Designing a nanobody against a bacterial AIG2-like protein

The target is a bacterial gamma-glutamylcyclotransferase AIG2-like domain-containing protein.

Target sequence: MKPLFVYGTLCPGRSNAHILEAIGGEWRPGYVTGTFYARGWGAAADFPGIVLDAHGPRVNGYLFLSDRLAAHWPMLDDFEEGYDRVPVEVTTDDGQQISAWIYQLQPRG

Starting nanobody, numbered sequentially along the chain: QVQLQESGGGLVQPGGSLRLSCAASGSDSPIPLMGWYRQPPGKQREWVATISLRGNTNYADSVKGRFAISRDNAKNTVYLQMNDLKPEDTAVYYCNAAKRMFGSWGQGTQVTVSS

The predicted pose of the binder on its target:
């Protein structure tokens, strides 16, 4: 099961952490690379987001690992309006590379 | 600021039914995710059910088949139909409304299931 990488309010201790806590799973810290925007655009205009870039700066966050994620992707996709769920390679703090999902900002329209 | 007002709680016998409602105000746009949580006596708050803006629903295992979440997007209102109620369903039920930057919680409504 491919985990979800989060870098915003879904992270542990943040305002929407309860959404993933309700699913239940395990957390691992790590990072991806990309350009982090404090404010997005379109449906994400008031919210931060990343545009992935293999040559960009590190963006820290967490992998959420859960066998129950498959049942919740439709809900999470709806919650993440203005973002696309795409594959990404996450580097964990212990140096492992893990294939995961991430929500990145949609292209500017 | 999103404000949430729960209603519909009360005292019911085992096997009975209740319908909870939660109206959201203070938002001009539909709320992406709404849900119900509950806090049983002496226990931590636990998740019950969520519904997304497009109507995707998820339920805790303990309530599947007995509870149904629904929403009326025109009224920004979420409902929880609770059937076949059991004493272990006794709790304060809280409404939650979540947006990417923050969420809001209601004050709660008491549901008591007792003979």
């Amino acid at each position: 099961m491919k985990p979800l990488f989060v870098y915003g309010t879904l992270c542990p201790g943040r305002s929407n952490a309860h959404i993933l806590e309700a699913i239940g799973g395990e957390w691992r810290p790590g990072y991806v690379t990309g350009t982090f925007y404090a404010r997005g655009w379109g449906a994400a205009a008031d919210f931060p987001g990343i545009v992935l870039d293999a040559h960009g700066p590190r963006v820290n966050g967490y992998l959420f690992l859960s066998d129950r994620l498959a049942a919740h992707w439709p809900m999470l996709d709806d919650f993440e309006e203005g973002y696309d769920r795409v594959p990404v390679e996450v580097t964990t703090d212990d140096g492992q590379q893990i294939s995961a999902w991430i929500y990145q900002l949609q292209p500017r329209g | 600021q999103v404000q949430l007002q729960e209603s519909g709680g009360g005292l019911v016998q085992p096997g009975g039914s209740l319908r909870l409602s939660c109206a959201a105000s203070g938002s001009d746009s539909p709320i992406p995710l709404m849900g119900w949580y509950r806090q049983p006596p002496g226990k931590q708050r636990e998740w019950v059910a969520t519904i997304s803006l497009r109507g995707n629903t998820n339920y805790a295992d303990s309530v599947k088949g007995r509870f149904a979440i629904s929403r009326d997007n025109a009224k920004n209102t979420v409902y929880l139909q609770m059937n076949d109620l059991k004493p272990e369903d006794t709790a304060v039920y809280y409404c939650n409304a979540a947006k990417r930057m923050f969420g809001s919680w209601g004050q709660g409504t008491q549901v008591t299931v007792s003979s």

Every structure and effect described here is computed rather than measured.

Binder Leu53, in CDR2, has no steady contact with the target. Would Leu53Asn strengthen the binder's grip?

Prediction: Yes, greatly, and this variant becomes the incumbent, the design on which further changes are made. Asn53 only grazes target Asp78 and Glu81, but a polar amide may suit these acidic neighbours better than leucine does.

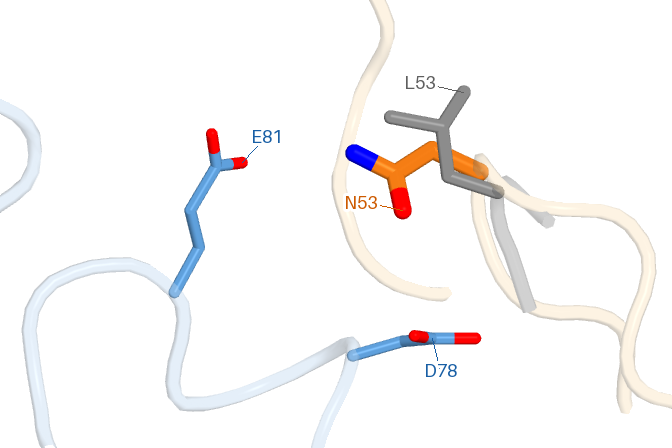
Leu53Asn, with the old side chain in gray, the new one in orange, and target Asp78 and Glu81 in blue. In every panel, a dashed line is a polar contact in that particular model; a bond that most other predictions lack is treated as absent in the text.

Binder Phe102, in CDR3, brushes target Ser15 and Asn16. Would the Phe102Leu variant outcompete the incumbent?

Prediction: No, it would plausibly lose, so Phe102 stays. Leucine makes no steady contact, though so faint an original contact explains little of the loss.

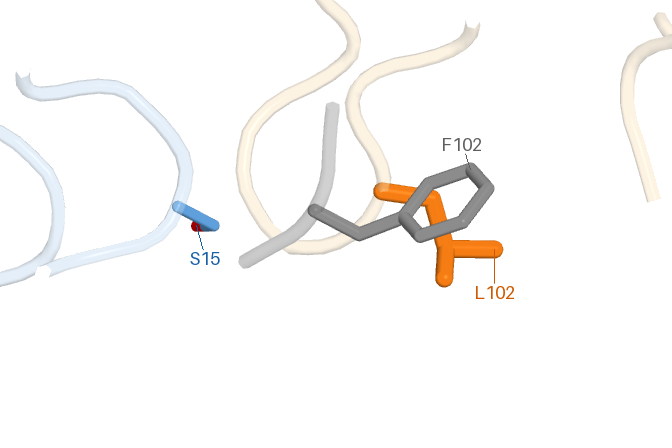
Phe102Leu beside target Ser15.

Binder Arg54, in CDR2, rests against target Asp78 and forms salt bridges with it and Glu81. Does Arg54Tyr send binding up or down, or leave it flat?

Prediction: Far down, and Arg54 stays. The variant cannot be placed confidently on the target. Losing a positive charge beside two acids is the likely cause.

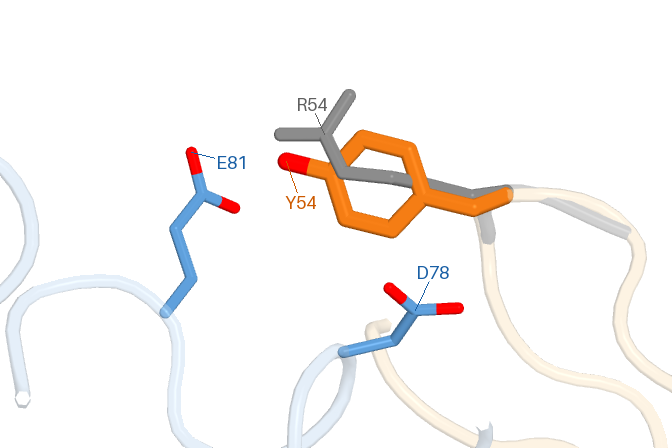
Arg54Tyr laid onto the earlier design's pose, with target Asp78 and Glu81.

Binder Pro32, in CDR1, touches target Phe79, while binder Phe102 skims target Ser15 and Asn16. In CDR3, Arg100 meets target Phe47 and Tyr83, pairs with Glu80, and hydrogen-bonds through its backbone to Thr9 and Asn16. Which way does binding move with Pro32Lys, Arg100Lys and Phe102Glu?

Prediction: Upward, and all three join the incumbent. Lys32 keeps target Phe79 and adds a salt bridge to Glu81. Lys100 retains the backbone bonds and salt bridge, loses a hydrogen bond to target Tyr83 and gains contact with Phe79. Glu102 remains peripheral. The extra charge pair may help, but no single change can take the credit.

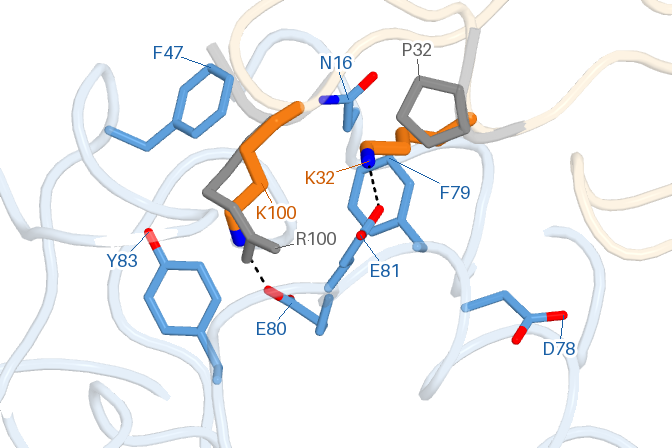
Arg100Lys and Pro32Lys among target Phe47, Phe79, Glu80, Glu81 and Tyr83.

Binder Ser29, in CDR1, makes no lasting target contact. How does Ser29Tyr affect the bound state?

Prediction: It is destabilised, so Ser29 stays. Tyrosine finds no partner either, and binder Met101 loses its backbone hydrogen bond to target Ser15, suggesting an indirect effect.

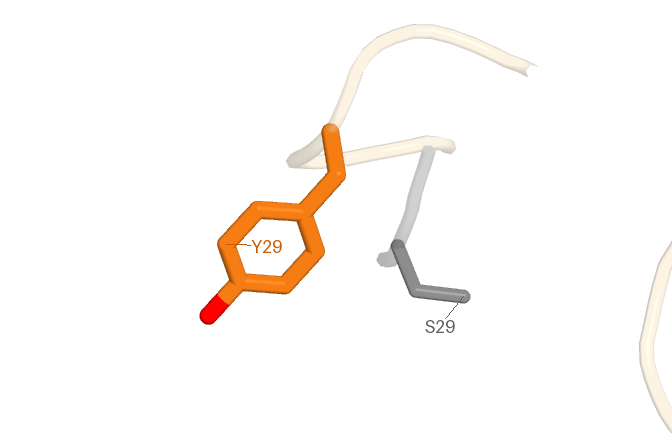
Ser29Tyr, with no target residue close enough to draw.

Binder Leu33, in CDR1, lies against target Ile19, Met75 and Phe79. In CDR2, Arg54 pairs with target Asp78, and Asn58 touches target His72 and hydrogen-bonds to the Ala71 backbone. Is it correct that a variant with Leu33Pro, Arg54Leu and Asn58Leu outperforms the incumbent?

Prediction: No, it underperforms badly and is discarded. The binder shifts position, with Pro33 touching only target Phe79 and Leu58 meeting target Ile19, Ala22 and Met75. The salt bridges from binder positions 32 and 54 disappear. Several losses probably add up.

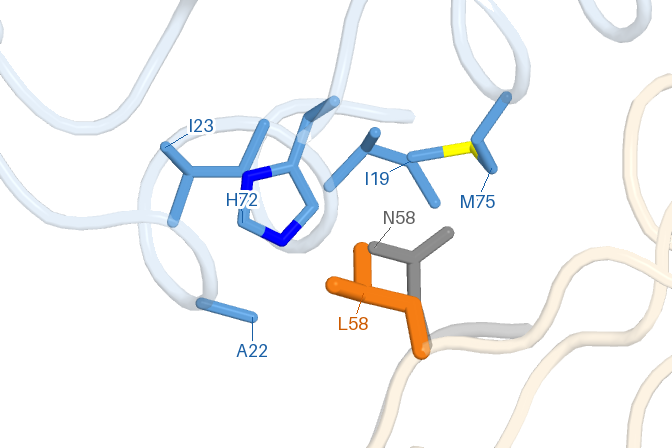
Asn58Leu, with the old binder laid onto the new pose, near target Ile19, Ala22, His72 and Met75.

Would Leu33Val alone, shortening the side chain that meets target Ile19, Met75 and Phe79, tighten the grip?

Prediction: No, it weakens it, and Leu33 stays. Valine no longer reaches target Ile19, which may leave this hydrophobic patch less well covered in this design.

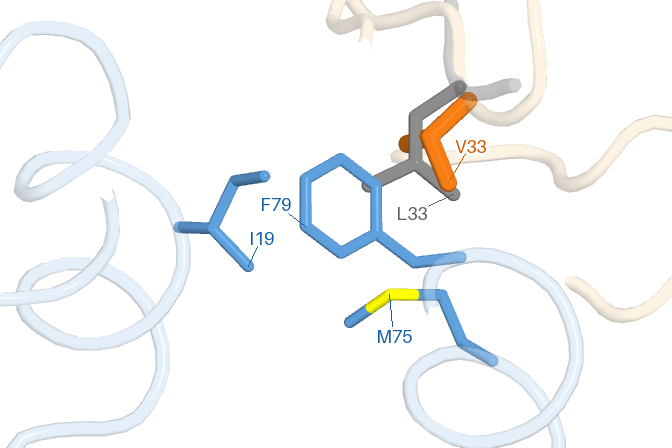
Leu33Val against target Ile19, Met75 and Phe79.

Binder Lys32 touches target Phe79 and pairs with Glu81. Would Lys32His beat the incumbent to the target?

Prediction: Plausibly not; they look evenly matched, and Lys32 stays. Histidine contacts both target residues and hydrogen-bonds to Glu81, so the salt bridge appears replaceable.

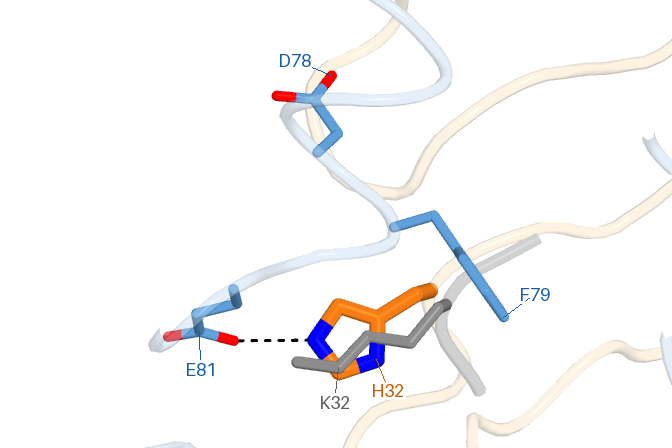
Lys32His near target Asp78, Phe79 and Glu81.

Binder Leu33 covers the hydrophobic patch, Asn58 holds target Ala71 and His72, and the backbone of Lys99, in CDR3, bonds to target Asn16. Is binding up, down or flat with Leu33Val, Asn58Ser and Lys99Glu?

Prediction: Sharply down, and none is kept. Val33 misses target Ile19, and Ser58 loses the bond to target Ala71. Glu99 keeps its backbone bond, but neighbouring Lys100 loses its salt bridge to target Glu80. Any of these could contribute.

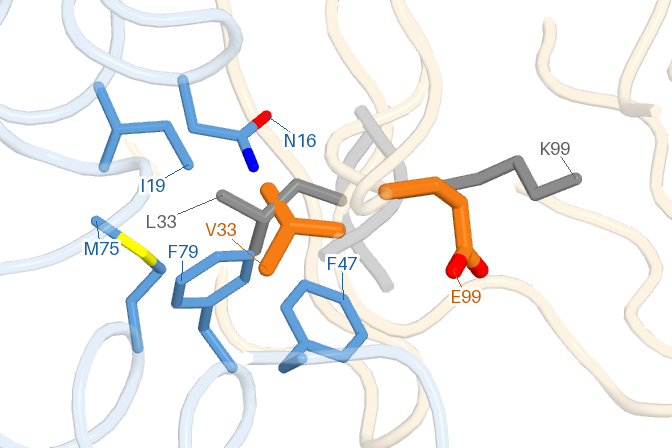
Leu33Val and Lys99Glu with target Asn16, Ile19, Phe47, Met75 and Phe79.

Binder Arg54 forms a salt bridge with target Asp78. Which direction does binding take with Arg54Leu alone?

Prediction: Steeply downward, so Arg54 stays. Leucine still touches target Asp78 but cannot pair with its charge. Together with the tyrosine result, this suggests that bulk is no substitute for a positive charge here.

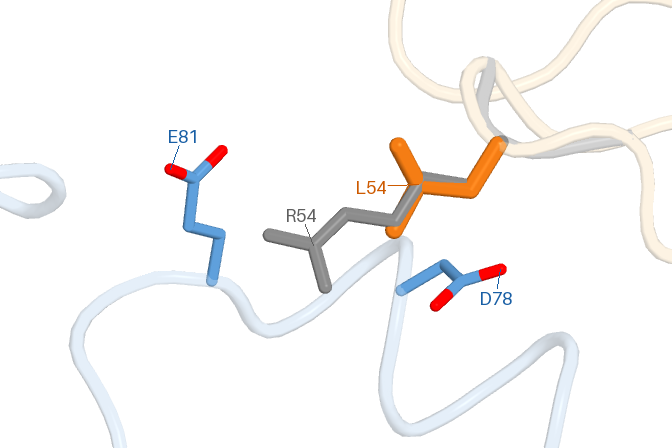
Arg54Leu beside target Asp78 and Glu81.

Binder Glu102 lightly touches target Ser15 and Asn16. What does Glu102Tyr do to the bound state?

Prediction: It is essentially unaltered, and Glu102 stays. Tyrosine makes the same marginal contacts, so the negative charge seems unnecessary.

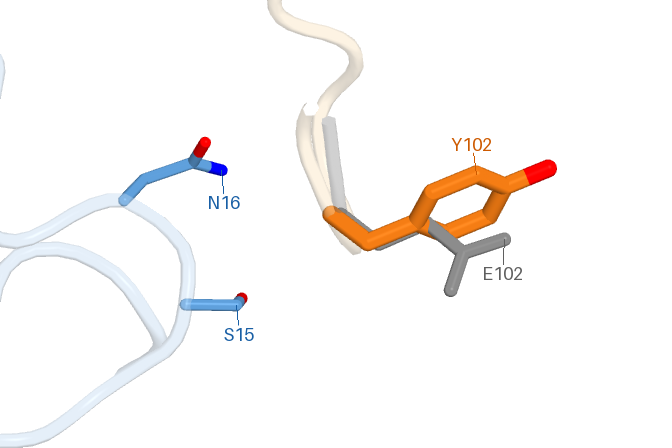
Glu102Tyr near target Ser15 and Asn16.

Binder Lys100 lies among target Phe47, Phe79 and Tyr83, pairs with Glu80, and makes backbone bonds to Thr9 and Asn16. Is it fair to say that Lys100Tyr outperforms the incumbent?

Prediction: No, it underperforms, and Lys100 stays. The ring settles against target Thr9, Asp46, Phe47 and Pro48, without the salt bridge or either backbone bond. The site seems to prefer a flexible, positive side chain.

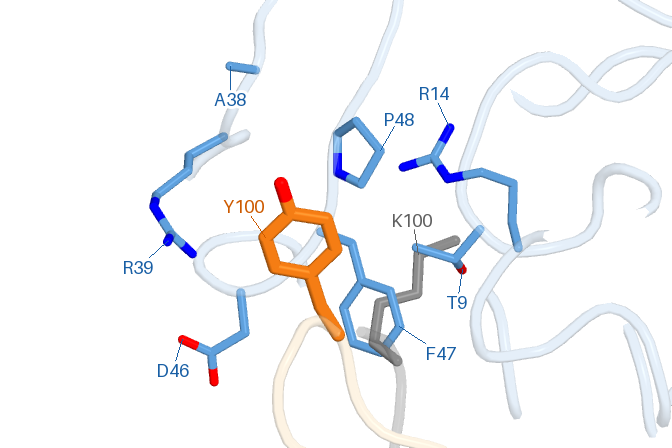
Lys100Tyr with target Thr9, Asp46, Phe47 and Pro48.

Binder Ala98, in CDR3, is just within reach of target Asn16, His18, Ile19 and Phe79. Would Ala98Ser strengthen the grip?

Prediction: Yes, and Ser98 enters the incumbent. It hydrogen-bonds to target His18, although binder Asn96 no longer sits as snugly on that ring. The gain probably comes from adding a polar partner with little extra bulk.

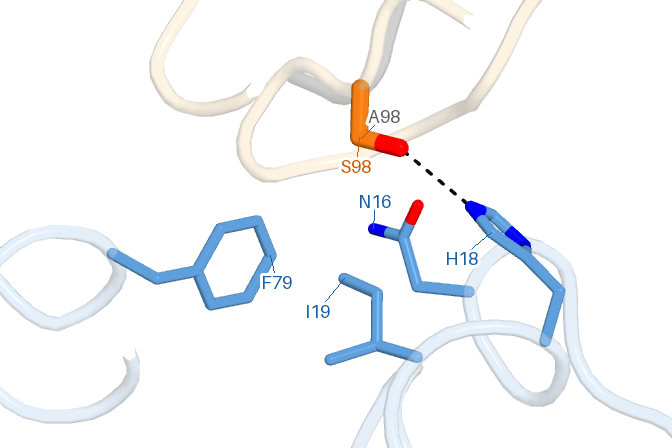
Ala98Ser among target Asn16, His18, Ile19 and Phe79.

Binder Leu33 still contacts target Ile19, Met75 and Phe79. With binder Ser98 in place, would Leu33Val outcompete the incumbent?

Prediction: Plausibly not; this time they look level, and Leu33 stays. Valine again loses target Ile19, but binder Ser52 now reaches target Met75, perhaps compensating. The cost of a change can evidently depend on the rest of the design.

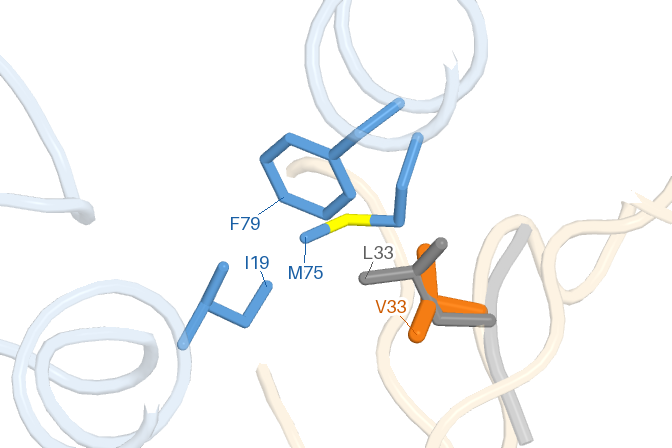
Leu33Val beside target Ile19, Met75 and Phe79.

Binder Lys32 engages target Phe79 and Glu81, while Gly103, in CDR3, skims target Ser15, Asn16 and His18. Where does binding move with Lys32Arg and Gly103Ser?

Prediction: Upward, and both are carried forward. Arg32 lies against target Phe79 and Glu81 and hydrogen-bonds to their backbones. Ser103 bonds to the backbone of target Ser15, and binder Asn96 settles back against target His18. Either change, or both, could be responsible.

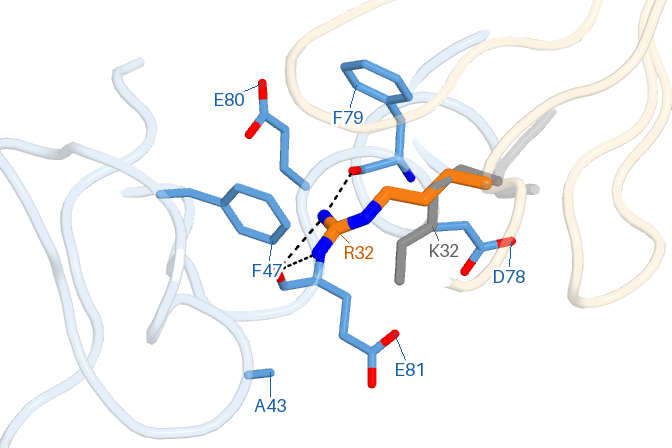
Lys32Arg near target Phe79, Glu80 and Glu81.

Binder Glu102 grazes target Ser15 and Asn16, and Ser103 bonds to the target's Ser15 backbone. How do Glu102Leu and Ser103Asp affect the bound state?

Prediction: It is destabilised, and neither is kept. Leu102 remains marginal, while Asp103 trades the bond to target Ser15 for one to His18. That may be a poor exchange, but leucine at 102 also lost ground earlier, so the blame is uncertain.

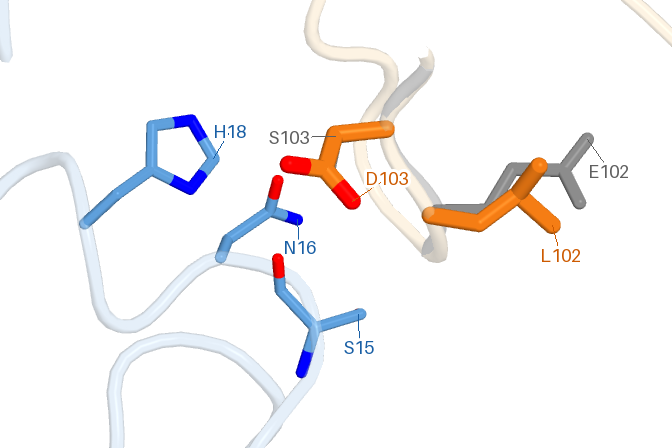
Ser103Asp and Glu102Leu with target Ser15, Asn16 and His18.

Binder Asn96, in CDR3, touches and hydrogen-bonds to target His18. Is it correct that Asn96His outperforms the incumbent?

Prediction: No, performance is on par, and Asn96 stays. Histidine preserves both interactions, which probably explains the tie, though binder Trp105 loses contact with target His18.

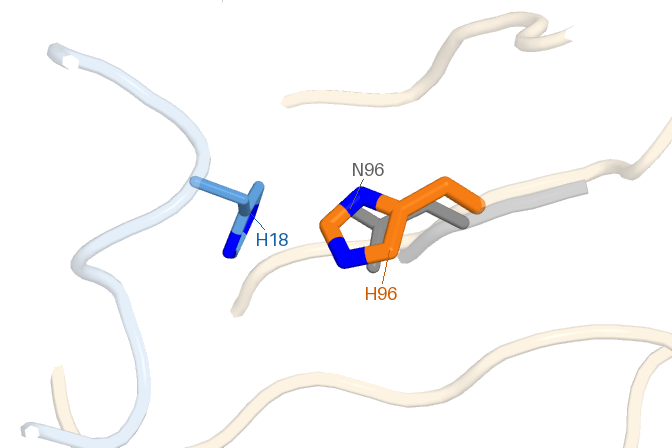
Asn96His beside target His18.

Binder Lys100 rests on target Phe47 and Tyr83 and pairs with Glu80. Would Lys100Gln improve the grip?

Prediction: No, it loosens it, so Lys100 stays. Glutamine keeps the backbone bonds to target Thr9 and Asn16 and the Phe47 contact, but loses Glu80 and Tyr83. Charge and reach therefore seem to matter beyond the backbone anchoring.

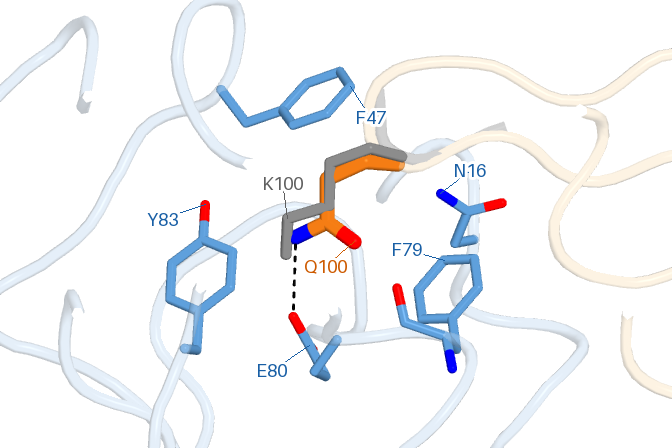
Lys100Gln with target Asn16, Phe47, Glu80 and Tyr83.

Binder Arg32 contacts target Phe79 and Glu81 and bonds to their backbones. Does Arg32Leu leave binding up, down or flat?

Prediction: Flat, and Arg32 stays. Leucine touches only target Phe79, so arginine's hydrogen bonds appear dispensable. This hints that binder Ser103 mattered in the earlier paired gain, without proving it.

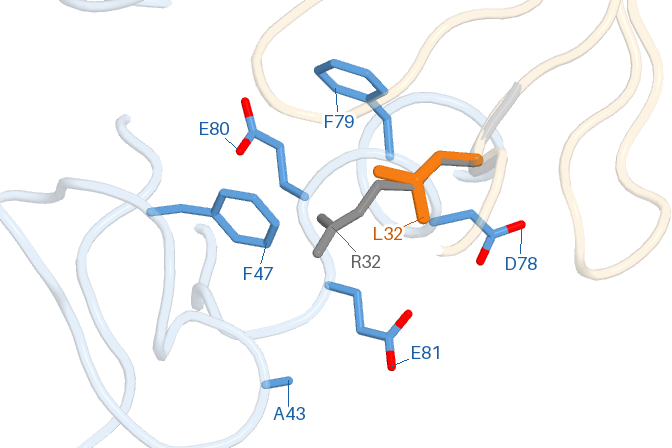
Arg32Leu near target Phe79, Glu80 and Glu81.

The best design overall carries Pro32Arg, Leu53Asn, Ala98Ser, Arg100Lys, Phe102Glu and Gly103Ser. It is predicted to bind far better than the starting nanobody, with a confidently modelled interface.

Final sequence: QVQLQESGGGLVQPGGSLRLSCAASGSDSPIRLMGWYRQPPGKQREWVATISNRGNTNYADSVKGRFAISRDNAKNTVYLQMNDLKPEDTAVYYCNASKKMESSWGQGTQVTVSS

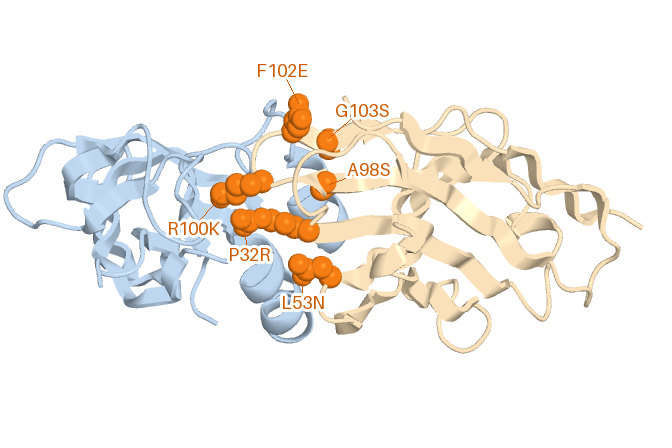
The final complex, with the target in pale blue, the binder in pale orange, and side chains that differ from the start as orange spheres.

What does this target want from a binder? The predictions favor positive and polar side chains facing its acids. Binder position 100 does best with a long, positive side chain that passes target Phe47 and Tyr83 to reach Glu80. Near target Asp78, the binder benefits from Asn53 and Arg54, while its Ser52 and Asn56 supply hydrogen bonds. Arg54 is costly to replace, although the final model shows it touching target Asp78 without the earlier salt bridge.

The predictions also favor small hydrogen-bonding residues in CDR3: serine at 98 for target His18, and probably serine at 103 for target Ser15. The backbone of binder residues 99 to 101 holds target Thr9, Ser15 and Asn16. Leucine at binder position 33 is the safer cover for target Ile19 and Met75, since valine matches it in only one setting. Position 32 accepts varied side chains that touch target Phe79, and position 96 accepts asparagine or histidine.

In the binder, the predictions argue against leucine at 53, leucine or tyrosine at 54, glutamine or tyrosine at 100, tyrosine at 29 and leucine at 102. Asn58 is prudent to keep, though its replacements were tried only alongside other changes.